Side-chain replacements in an antibody against a Pseudomonas DNA repair protein

The target is a DNA repair protein from Pseudomonas, or possibly one domain of it: MQMSELDYQQALLRYLAERPELAAQLGLGPSSGRPWQPGDLSELQIQHASRLFDEEARLRGMGNWELALSFIARTPQELKRMTLEAHREIAEMVDMEWDQYCQLNHLHC

The starting antibody Fv, with each chain numbered sequentially and its residues prefixed H: (heavy) or L: (light) to set them apart from the target's, is: VH: QVQLVQSGAEVKKPGASVKVSCKAFGYSSFNFYIHWVRQAPGQGLEWVGWISRDSAETNYAQKFQGRVTMTRDTSISTAYMELSRLRSDDTAVYYCARRVDGLYFLDIWGQGTMVTVSS VL: DIQMTQSPSSVSASVGDRVTIACRASESISNGLNWYQQRPGKAPQLLIYAASFLRSGVPSRFSGSGSGTDFTLTINSLQPEDFATYYCQQDYSTSLTFGGGTKLEIK

Computed backbone of the complex, before any changes:
């Protein structure tokens, strides 16, 4: 998956489904056995949930894209592949040598 | 390569609002944050805030809470900063700058927009 | 907010000199410190990230060091184009802060 295809809104909804205590704090009822859809949340609820999502990524020492992939990838193998592809794209975007990028991010290169 | 191009200089009276634009050219398909940083004449750099990519999340420096609004229009790759209830000490050059998600530095800066607030 | 203190606020130096600029954070920021160069009338440009990594294209006479609260930018053998203002900036917090700047002037 190219990083341009990453659906942060889908990742955010899955994040909330896995954290019912946070969903309740935002004023959301239980998911009722079906995944929340984009229209189920108000703009303020989305903004607050996004803040919590990004804070969790930061506390885990990962980019928001890494946390998003963990909710989108269907298998550990897919997550590993998608993560490596994303790292390479980021290094290219900022014109960073791959060896430096790997050192900065503690990756095996 | 990505370039950030900002709208032209603005002259405003106290109490007015200003909206500065920042358009990305040669953009990557990868999401990034836009930070806003200002610099009063002869002074240092002061962080104003950031807006996230597609989540519409914002974070503002405490001193600007309630006076600044950051938005973006992804269809035209443009970010905006609006500062209201202007006063003379808001006179500054306002920069936009890119932060790529997963990294933490500001690698690409716009050319700056001079905002002058005078009676 | 994490406060960043730069010293000195200004330095007069000659071409060929070695200059050291200090930056101190009010609390530990690990290696979350960046250095920017701003030439008169221009936007800031990133020089160094994560305390010690040189941005692609930055001359090797620039180096950064430090971790935690105390950081240093060193310029060896100053060149005419190095006379500018230098800023440190922490990115450890989601709310960024800059140091007050160090103006490097020709003696």
């Amino acid at each position: 998956m190219q990083m341009s295809e990453l659906d942060y809104q889908q990742a955010l909804l899955r994040y909330l489904a896995e954290r019912p205590e946070l969903a309740a704090q935002l004023g959301l009822g239980p998911s009722s056995g079906r995944p929340w859809q984009p229209g189920d949340l108000s703009e303020l609820q989305i903004q607050h949930a996004s803040r919590l999502f990004d804070e969790e990524a930061r506390l885990r020492g990962m980019g928001n894209w890494e946390l998003a992939l963990s909710f989108i990838a269907r298998t550990p193998q897919e997550l590993k592949r998608m993560t490596l592809e994303a790292h390479r794209e980021i290094a290219e975007m900022v014109d960073m040598e791959w060896d430096q990028y790997c050192q900065l991010n503690h990756l095996h290169c | 390569q990505v370039q950030l191009v900002q709208s032209g200089a603005e002259v405003k009276k106290p109490g007015a609002s200003v909206k500065v634009s920042c358009k990305a050219f040669g953009y990557s398909s990868f999401n990034f944050y836009i930070h806003w940083v200002r610099q009063a004449p002869g002074q240092g750099l002061e962080w104003v805030g950031w807006i996230s990519r597609d989540s519409a999340e914002t974070n503002y420096a405490q001193k600007f809470q309630g006076r600044v609004t950051m938005t973006r229009d992804t269809s035209i790759s443009t970010a905006y900063m609006e500062l209201s209830r202007l006063r003379s000490d808001d006179t500054a050059v306002y920069y936009c700058a890119r932060r790529v998600d997963g990294l933490y530095f500001l690698d690409i800066w716009g050319q700056g927009t001079m905002v002058t607030v005078s009676s | 907010d994490i406060q960043m203190t730069q010293s000195p606020s200004s330095v007069s130096a000659s071409v060929g000199d070695r200059v050291t600029i200090a930056c101190r954070a009010s609390e530990s920021i690990s290696n979350g410190l960046n250095w920017y160069q701003q030439r008169p009338g221009k936007a800031p440009q990133l020089l160094i990230y994560a305390a010690s990594f040189l941005r692609s294209g930055v001359p090797s006479r620039f180096s950064g060091s430090g971790s935690g609260t105390d950081f240093t930018l060193t310029i060896n053998s100053l060149q005419p184009e190095d006379f500018a203002t230098y800023y440190c900036q922490q990115d450890y917090s989601t709310s960024l802060t800059f140091g007050g700047g160090t103006k490097l002037e020709i003696k």

Every structure and outcome here comes from computational prediction, and none has been confirmed by experiment.

Is binding to the target preserved, improved, or reduced following H:F32I, in CDR-H1?

Result: Improved, the prediction says. Neither phenylalanine nor isoleucine keeps a steady hold on the target, so any effect is probably indirect. Nearby, H:F30 gains contact with A86, while H:N31 and H:R53 leave Y8. The smaller side chain may let the loop settle differently. This variant becomes the template, the design on which the next step builds.

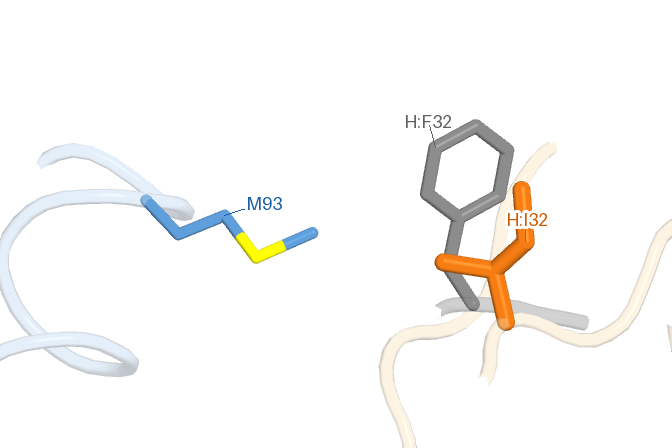
H:F32I near target M93, with the old side chain gray, the new one orange and the target blue. Only one of the repeated predictions is pictured each time, with dashes for its possible hydrogen bonds; the text goes by what most predictions agree on, which may be fewer bonds.

Is binding lost with H:Y27W/H:D107E, in CDR-H1 and CDR-H3?

Result: No, it is predicted to be preserved. Neither ring at H:27 engages the target steadily. The longer glutamate rests against V94, where aspartate only grazes M93 and V94, and H:D101 picks up G63. However, H:R98 loses its hydrogen bond to the M93 backbone. These changes may cancel, and the template stays.

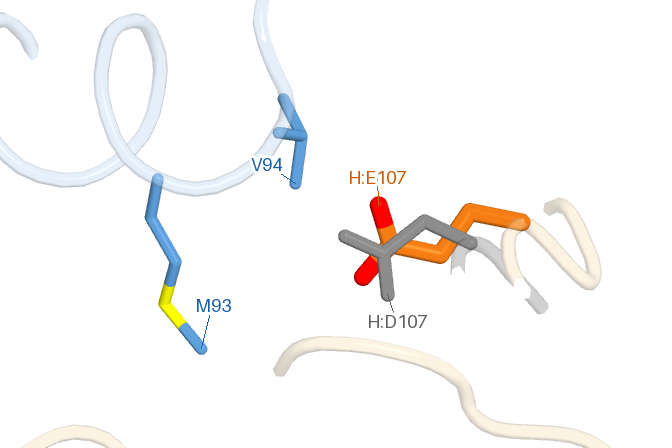
H:D107E beside target M93 and V94.

Should we worry that H:Y33K, in CDR-H1, might wreck binding?

Result: Yes, binding is predicted to worsen sharply. Tyrosine hydrogen-bonds to N64, whereas lysine finds no lasting partner. H:D101 also loses N64 and H:R98 its bond to M93, although H:S55 gains contacts with S50 and D54. A flexible, charged chain seems a poor substitute for a rigid ring with a hydroxyl at its tip. We keep tyrosine.

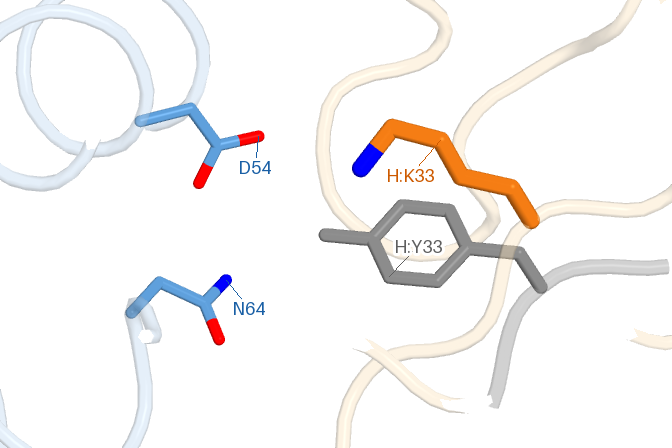
H:Y33K with target D54 and N64.

Does H:D54K/L:T94S, in CDR-H2 and CDR-L3, retain, exceed, or fall short of the template's binding?

Result: It exceeds it in the prediction. The binder's aspartate has no steady contact, but lysine lies against Y8 and forms a salt bridge with the target's own D54. H:F30 adds L6 and M93, and the H:N31 backbone bonds to Y8. The light-chain replacement merely gives up a faint touch on R58. Reversing a charge near a target acid is a plausible explanation, though neither replacement is tested alone. Both enter the template.

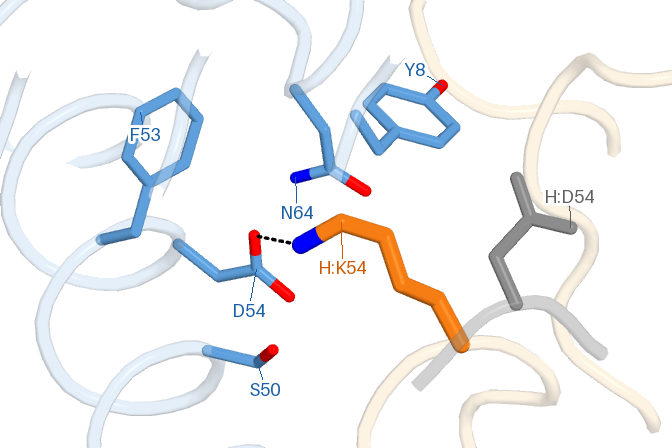
H:D54K among target Y8, S50, F53, D54 and N64.

Is binding preserved, improved, or reduced following H:Y33N/H:S55Q, in CDR-H1 and CDR-H2?

Result: Greatly reduced, as modelled. In this template H:Y33 only brushes N64, and asparagine makes no stable contact. H:S55 sits against S50 and R51, with a backbone hydrogen bond to R51. Glutamine instead reaches Y8 and bonds to N64, and the antibody shifts on the target. Either losing the ring or enlarging the serine could be responsible, and neither replacement is kept.

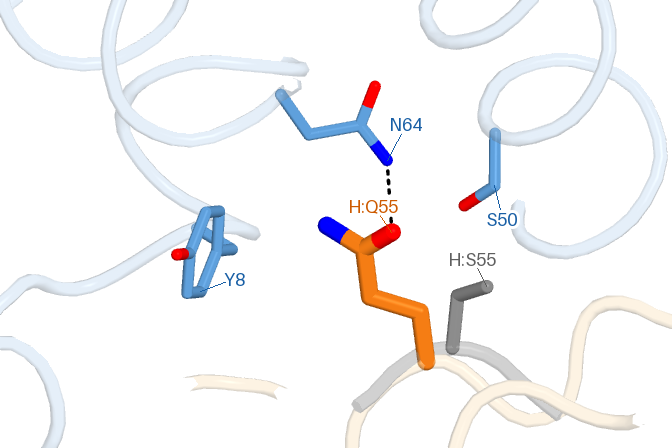
H:S55Q with target Y8, S50 and N64, the old binder overlaid on the new pose.

Is binding lost with L:F53Y, in CDR-L2?

Result: No, computed binding is about the same. Both rings lie against Q100 and Q103, although tyrosine gives up L104. Its added hydroxyl finds no hydrogen bond, which may be why it brings no benefit. The template keeps phenylalanine.

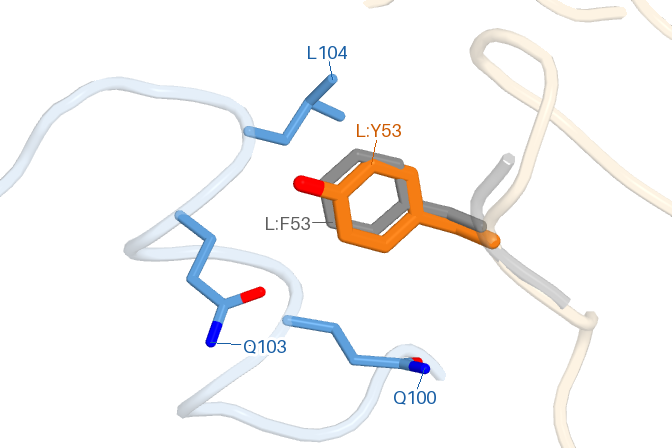
L:F53Y beside target Q100, Q103 and L104.

Is there reason to fear for binding with H:S52G/L:L54W, in CDR-H2 and CDR-L2?

Result: Yes, a large drop is predicted. Glycine loses serine's glancing contact with D54, while tryptophan, like leucine, only skims Q100. Elsewhere H:N31 loses its bonds to Y8 and N64, and H:K54 gains a salt bridge to E5. The faint contacts at the replaced positions do not explain so large a drop. The pair is discarded.

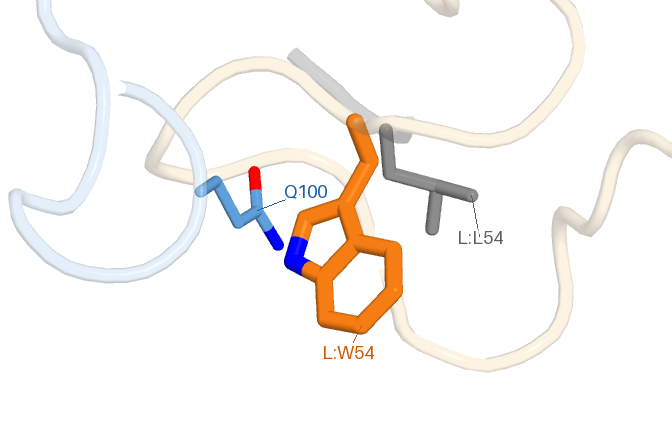
L:L54W near target Q100.

Does H:R98K, at the base of CDR-H3, match, exceed, or fall short of the template's binding?

Result: It is predicted to fall far short. Arginine hydrogen-bonds to the M93 backbone, and with lysine the antibody cannot be placed reliably on the target. Positive charge alone is evidently not enough. Since the second step loses that same bond without penalty, arginine's broad guanidinium group may also help organize the loop. Arginine stays.

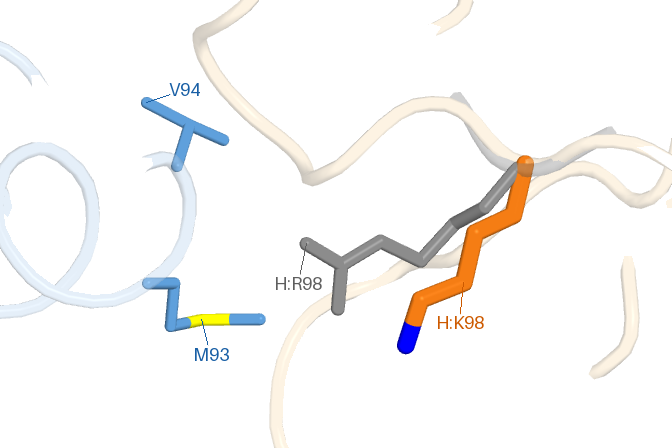
H:R98K with target M93 and V94, the variant overlaid on the earlier design's pose.

Does H:D101A, in CDR-H3, leave binding preserved, improved, or reduced?

Result: Reduced, by a wide predicted margin. Aspartate nestles against G63 and N64 and hydrogen-bonds to the backbone of N64 and W65. These two begin a helix, where exposed backbone NH groups typically welcome a carboxylate. Alanine's methyl group cannot accept such bonds and makes no steady contact. New contacts from H:S29 to M3 and S4 apparently fail to compensate, so we keep aspartate.

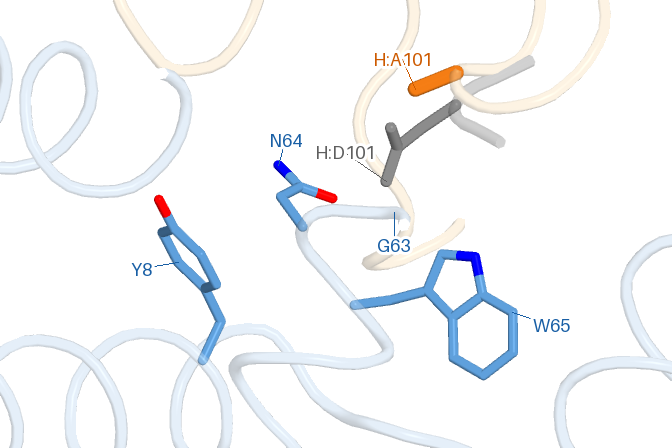
H:D101A with target Y8, G63, N64 and W65.

Is binding lost with H:F30M, in CDR-H1?

Result: Yes, predicted binding declines. Phenylalanine lies in a largely hydrophobic patch made of M1, M3, L6, W65, A86, E89, I90 and M93. Methionine holds W65, E89, I90 and M93 but lets go of the rest, the pose moves, and the salt bridge from H:K54 to D54 breaks. A broad ring probably fills this surface better than a slender chain. The template is unchanged.

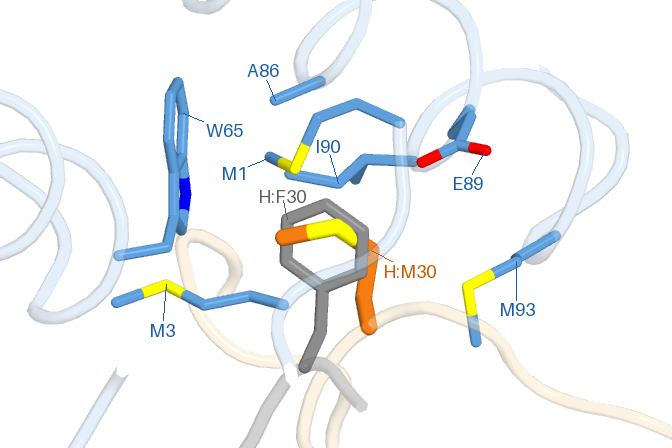
H:F30M among target M1, M3, W65, A86, E89, I90 and M93.

Should we be concerned that H:S55K, in CDR-H2, might spoil binding?

Result: Yes, binding is expected to weaken. Lysine makes a salt bridge with D54 but abandons serine's contacts with S50 and R51, and H:N31 loses its bonds to Y8 and N64. Like glutamine earlier, a long side chain seems unable to sit where serine does, and a new salt bridge need not repay that cost. Serine remains.

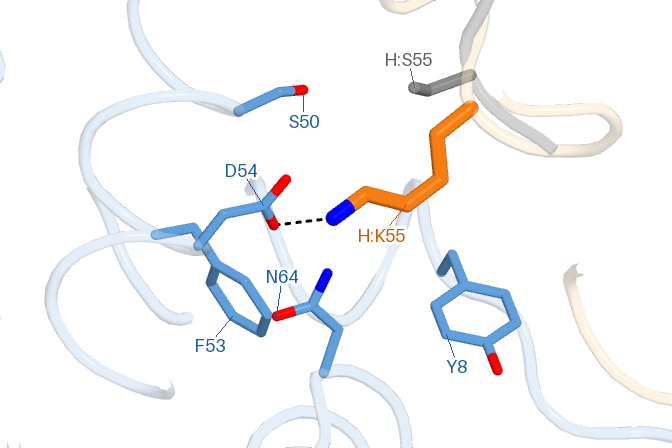
H:S55K with target Y8, S50, F53, D54 and N64, the old binder overlaid on the new pose.

Does H:E57G, in CDR-H2, retain, exceed, or fall short of the template's binding?

Result: It exceeds it, as computed. Glutamate leans on R51 and pairs with R58, but also puts a negative charge close to D54. Glycine just grazes Q47, S50 and R51. The antibody repositions, bringing H:Y33 and H:W50 against D54, with a hydrogen bond from the tyrosine. Relief of charge repulsion, or simply extra room, may allow this.

The H:N31 bonds to Y8 and N64 vanish here too, so their loss alone is a weak explanation for earlier declines. H:E57G joins the template.

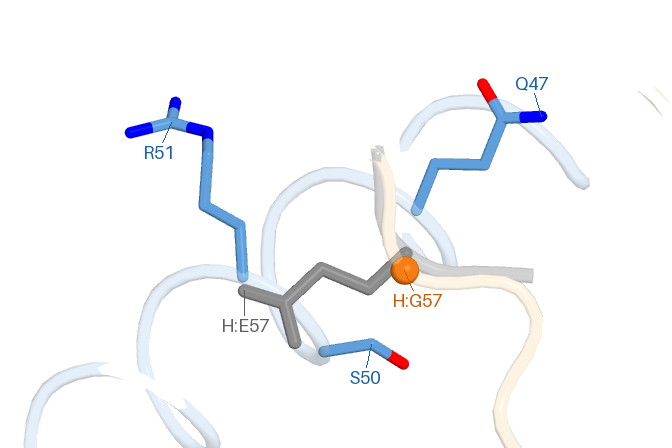
H:E57G with target Q47, S50 and R51, the old binder overlaid on the new pose.

Is binding preserved, improved, or reduced following H:K54Y/L:S93T, in CDR-H2 and CDR-L3?

Result: Reduced, according to the prediction. In this template H:K54 rests on Y8 without its earlier salt bridge. Tyrosine keeps Y8 and adds packing and a hydrogen bond to the backbone at M3, while H:S55 loses a backbone bond to S50. At L:93, both residues scarcely reach R58. Losing positive charge may matter, but the contacts give no clear explanation and the two replacements cannot be separated. Neither is adopted.

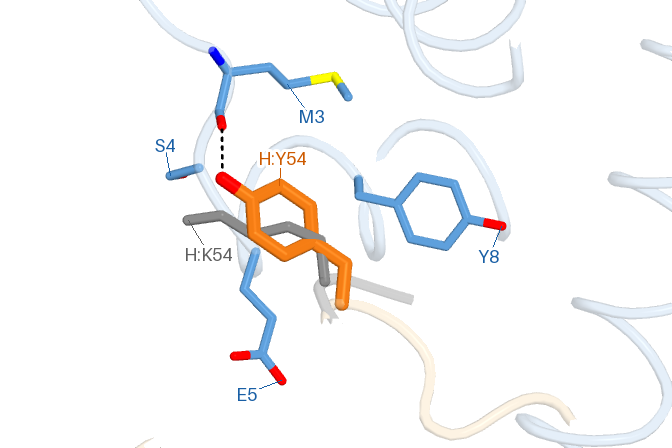
H:K54Y beside target M3, S4, E5 and Y8.

Is binding lost with H:R98H/H:L103W, both in CDR-H3?

Result: Yes, modelled binding falls steeply. In the template, arginine bonds to the M93 backbone and leucine fits against I90 and V94. The variant yields no trustworthy arrangement to compare. Histidine may be too short or tryptophan too bulky, but since H:R98K alone is similarly damaging, we cannot blame the tryptophan. The template stands.

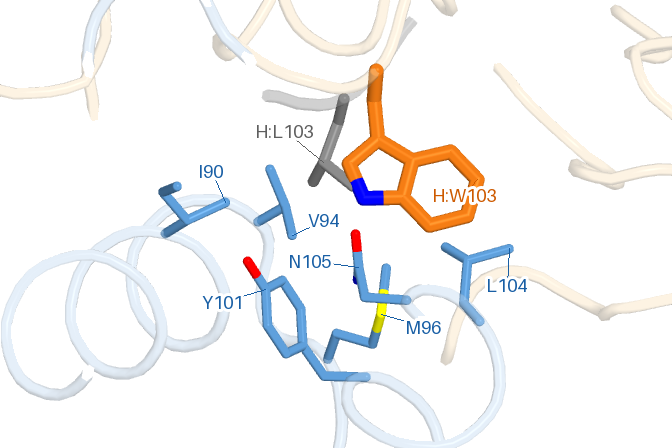
H:L103W with target I90, V94, M96, Y101, L104 and N105, the variant overlaid on the earlier design's pose.

Need we worry that H:S28T, in CDR-H1, might harm binding?

Result: No, it seems to leave predicted binding alone. Serine touches M93, whereas threonine hydrogen-bonds to E89, one turn away on the same helix. This looks like an even trade between two small hydroxyl-bearing side chains, and the template keeps serine.

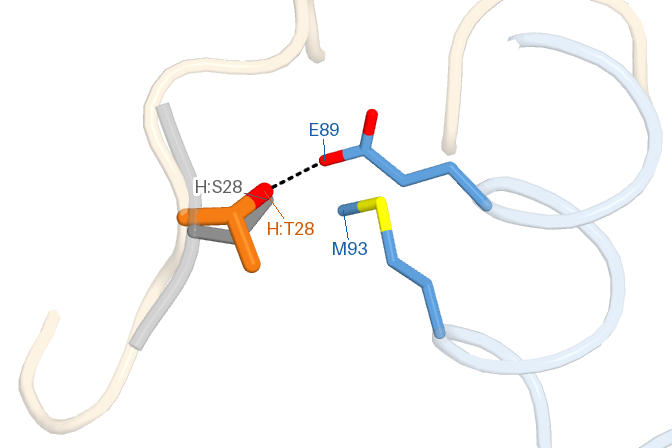
H:S28T beside target E89 and M93.

Does H:Y33Q/H:R98M, in CDR-H1 and CDR-H3, retain, exceed, or fall short of the template's binding?

Result: It falls far short in the prediction. The pair removes the tyrosine that packs against and bonds to D54, along with the arginine that bonds to M93. No dependable pose emerges, so new contacts cannot be read. Both positions are sensitive to single replacements in earlier steps, and either or both could account for this. The pair is set aside.

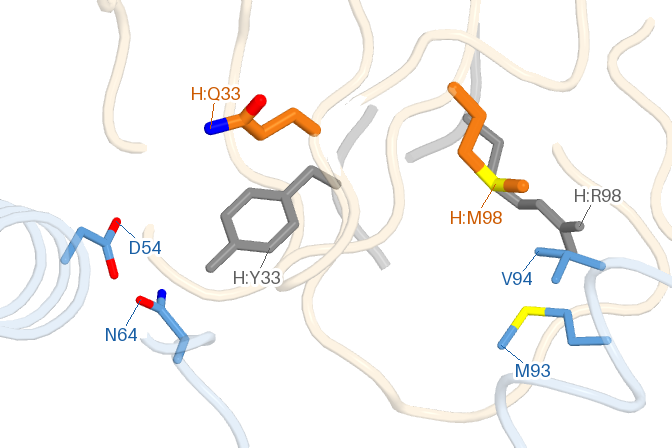
H:Y33Q/H:R98M with target D54, N64, M93 and V94.

The best design carries H:F32I/H:D54K/H:E57G/L:T94S. Its interface is modelled with confidence, and its predicted binding is far better than that of the starting antibody.

Its sequence is: VH: QVQLVQSGAEVKKPGASVKVSCKAFGYSSFNIYIHWVRQAPGQGLEWVGWISRKSAGTNYAQKFQGRVTMTRDTSISTAYMELSRLRSDDTAVYYCARRVDGLYFLDIWGQGTMVTVSS VL: DIQMTQSPSSVSASVGDRVTIACRASESISNGLNWYQQRPGKAPQLLIYAASFLRSGVPSRFSGSGSGTDFTLTINSLQPEDFATYYCQQDYSSSLTFGGGTKLEIK

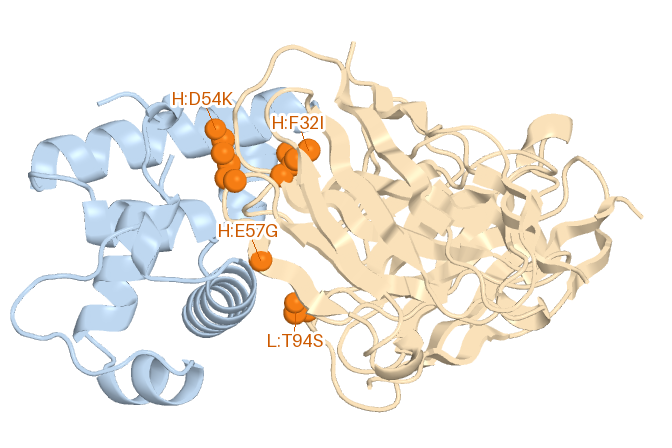
The whole final complex, with the target pale blue, the binder pale orange and the side chains that differ from the start as orange spheres.

What, then, does this target want from a binder? The predictions favor hydrophobic cover for the helix bearing I90, M93 and V94, with an aromatic ring at H:30 that also reaches W65. H:V100, H:L103, H:F105 and L:Y49 extend that cover toward M96 and L104, though none is tested alone. Around it, they favor specific polar groups: aspartate at H:101 for the backbone of N64 and W65, arginine at H:98 by the M93 backbone, and tyrosine at H:33 facing D54.

They also favor isoleucine over phenylalanine at H:32, and small residues near S50, R51 and D54, namely serine at H:55 and glycine at H:57. Lysine at H:54 lies against Y8, though its support comes only from paired replacements. Conservative changes at H:28 and L:53 appear tolerated, as does H:Y27W/H:D107E. The predictions argue against acidic CDR-H2 side chains near the target's D54, long side chains at H:55, and the replacements tried for H:F30, H:Y33, H:R98 and H:D101, even one that keeps the charge.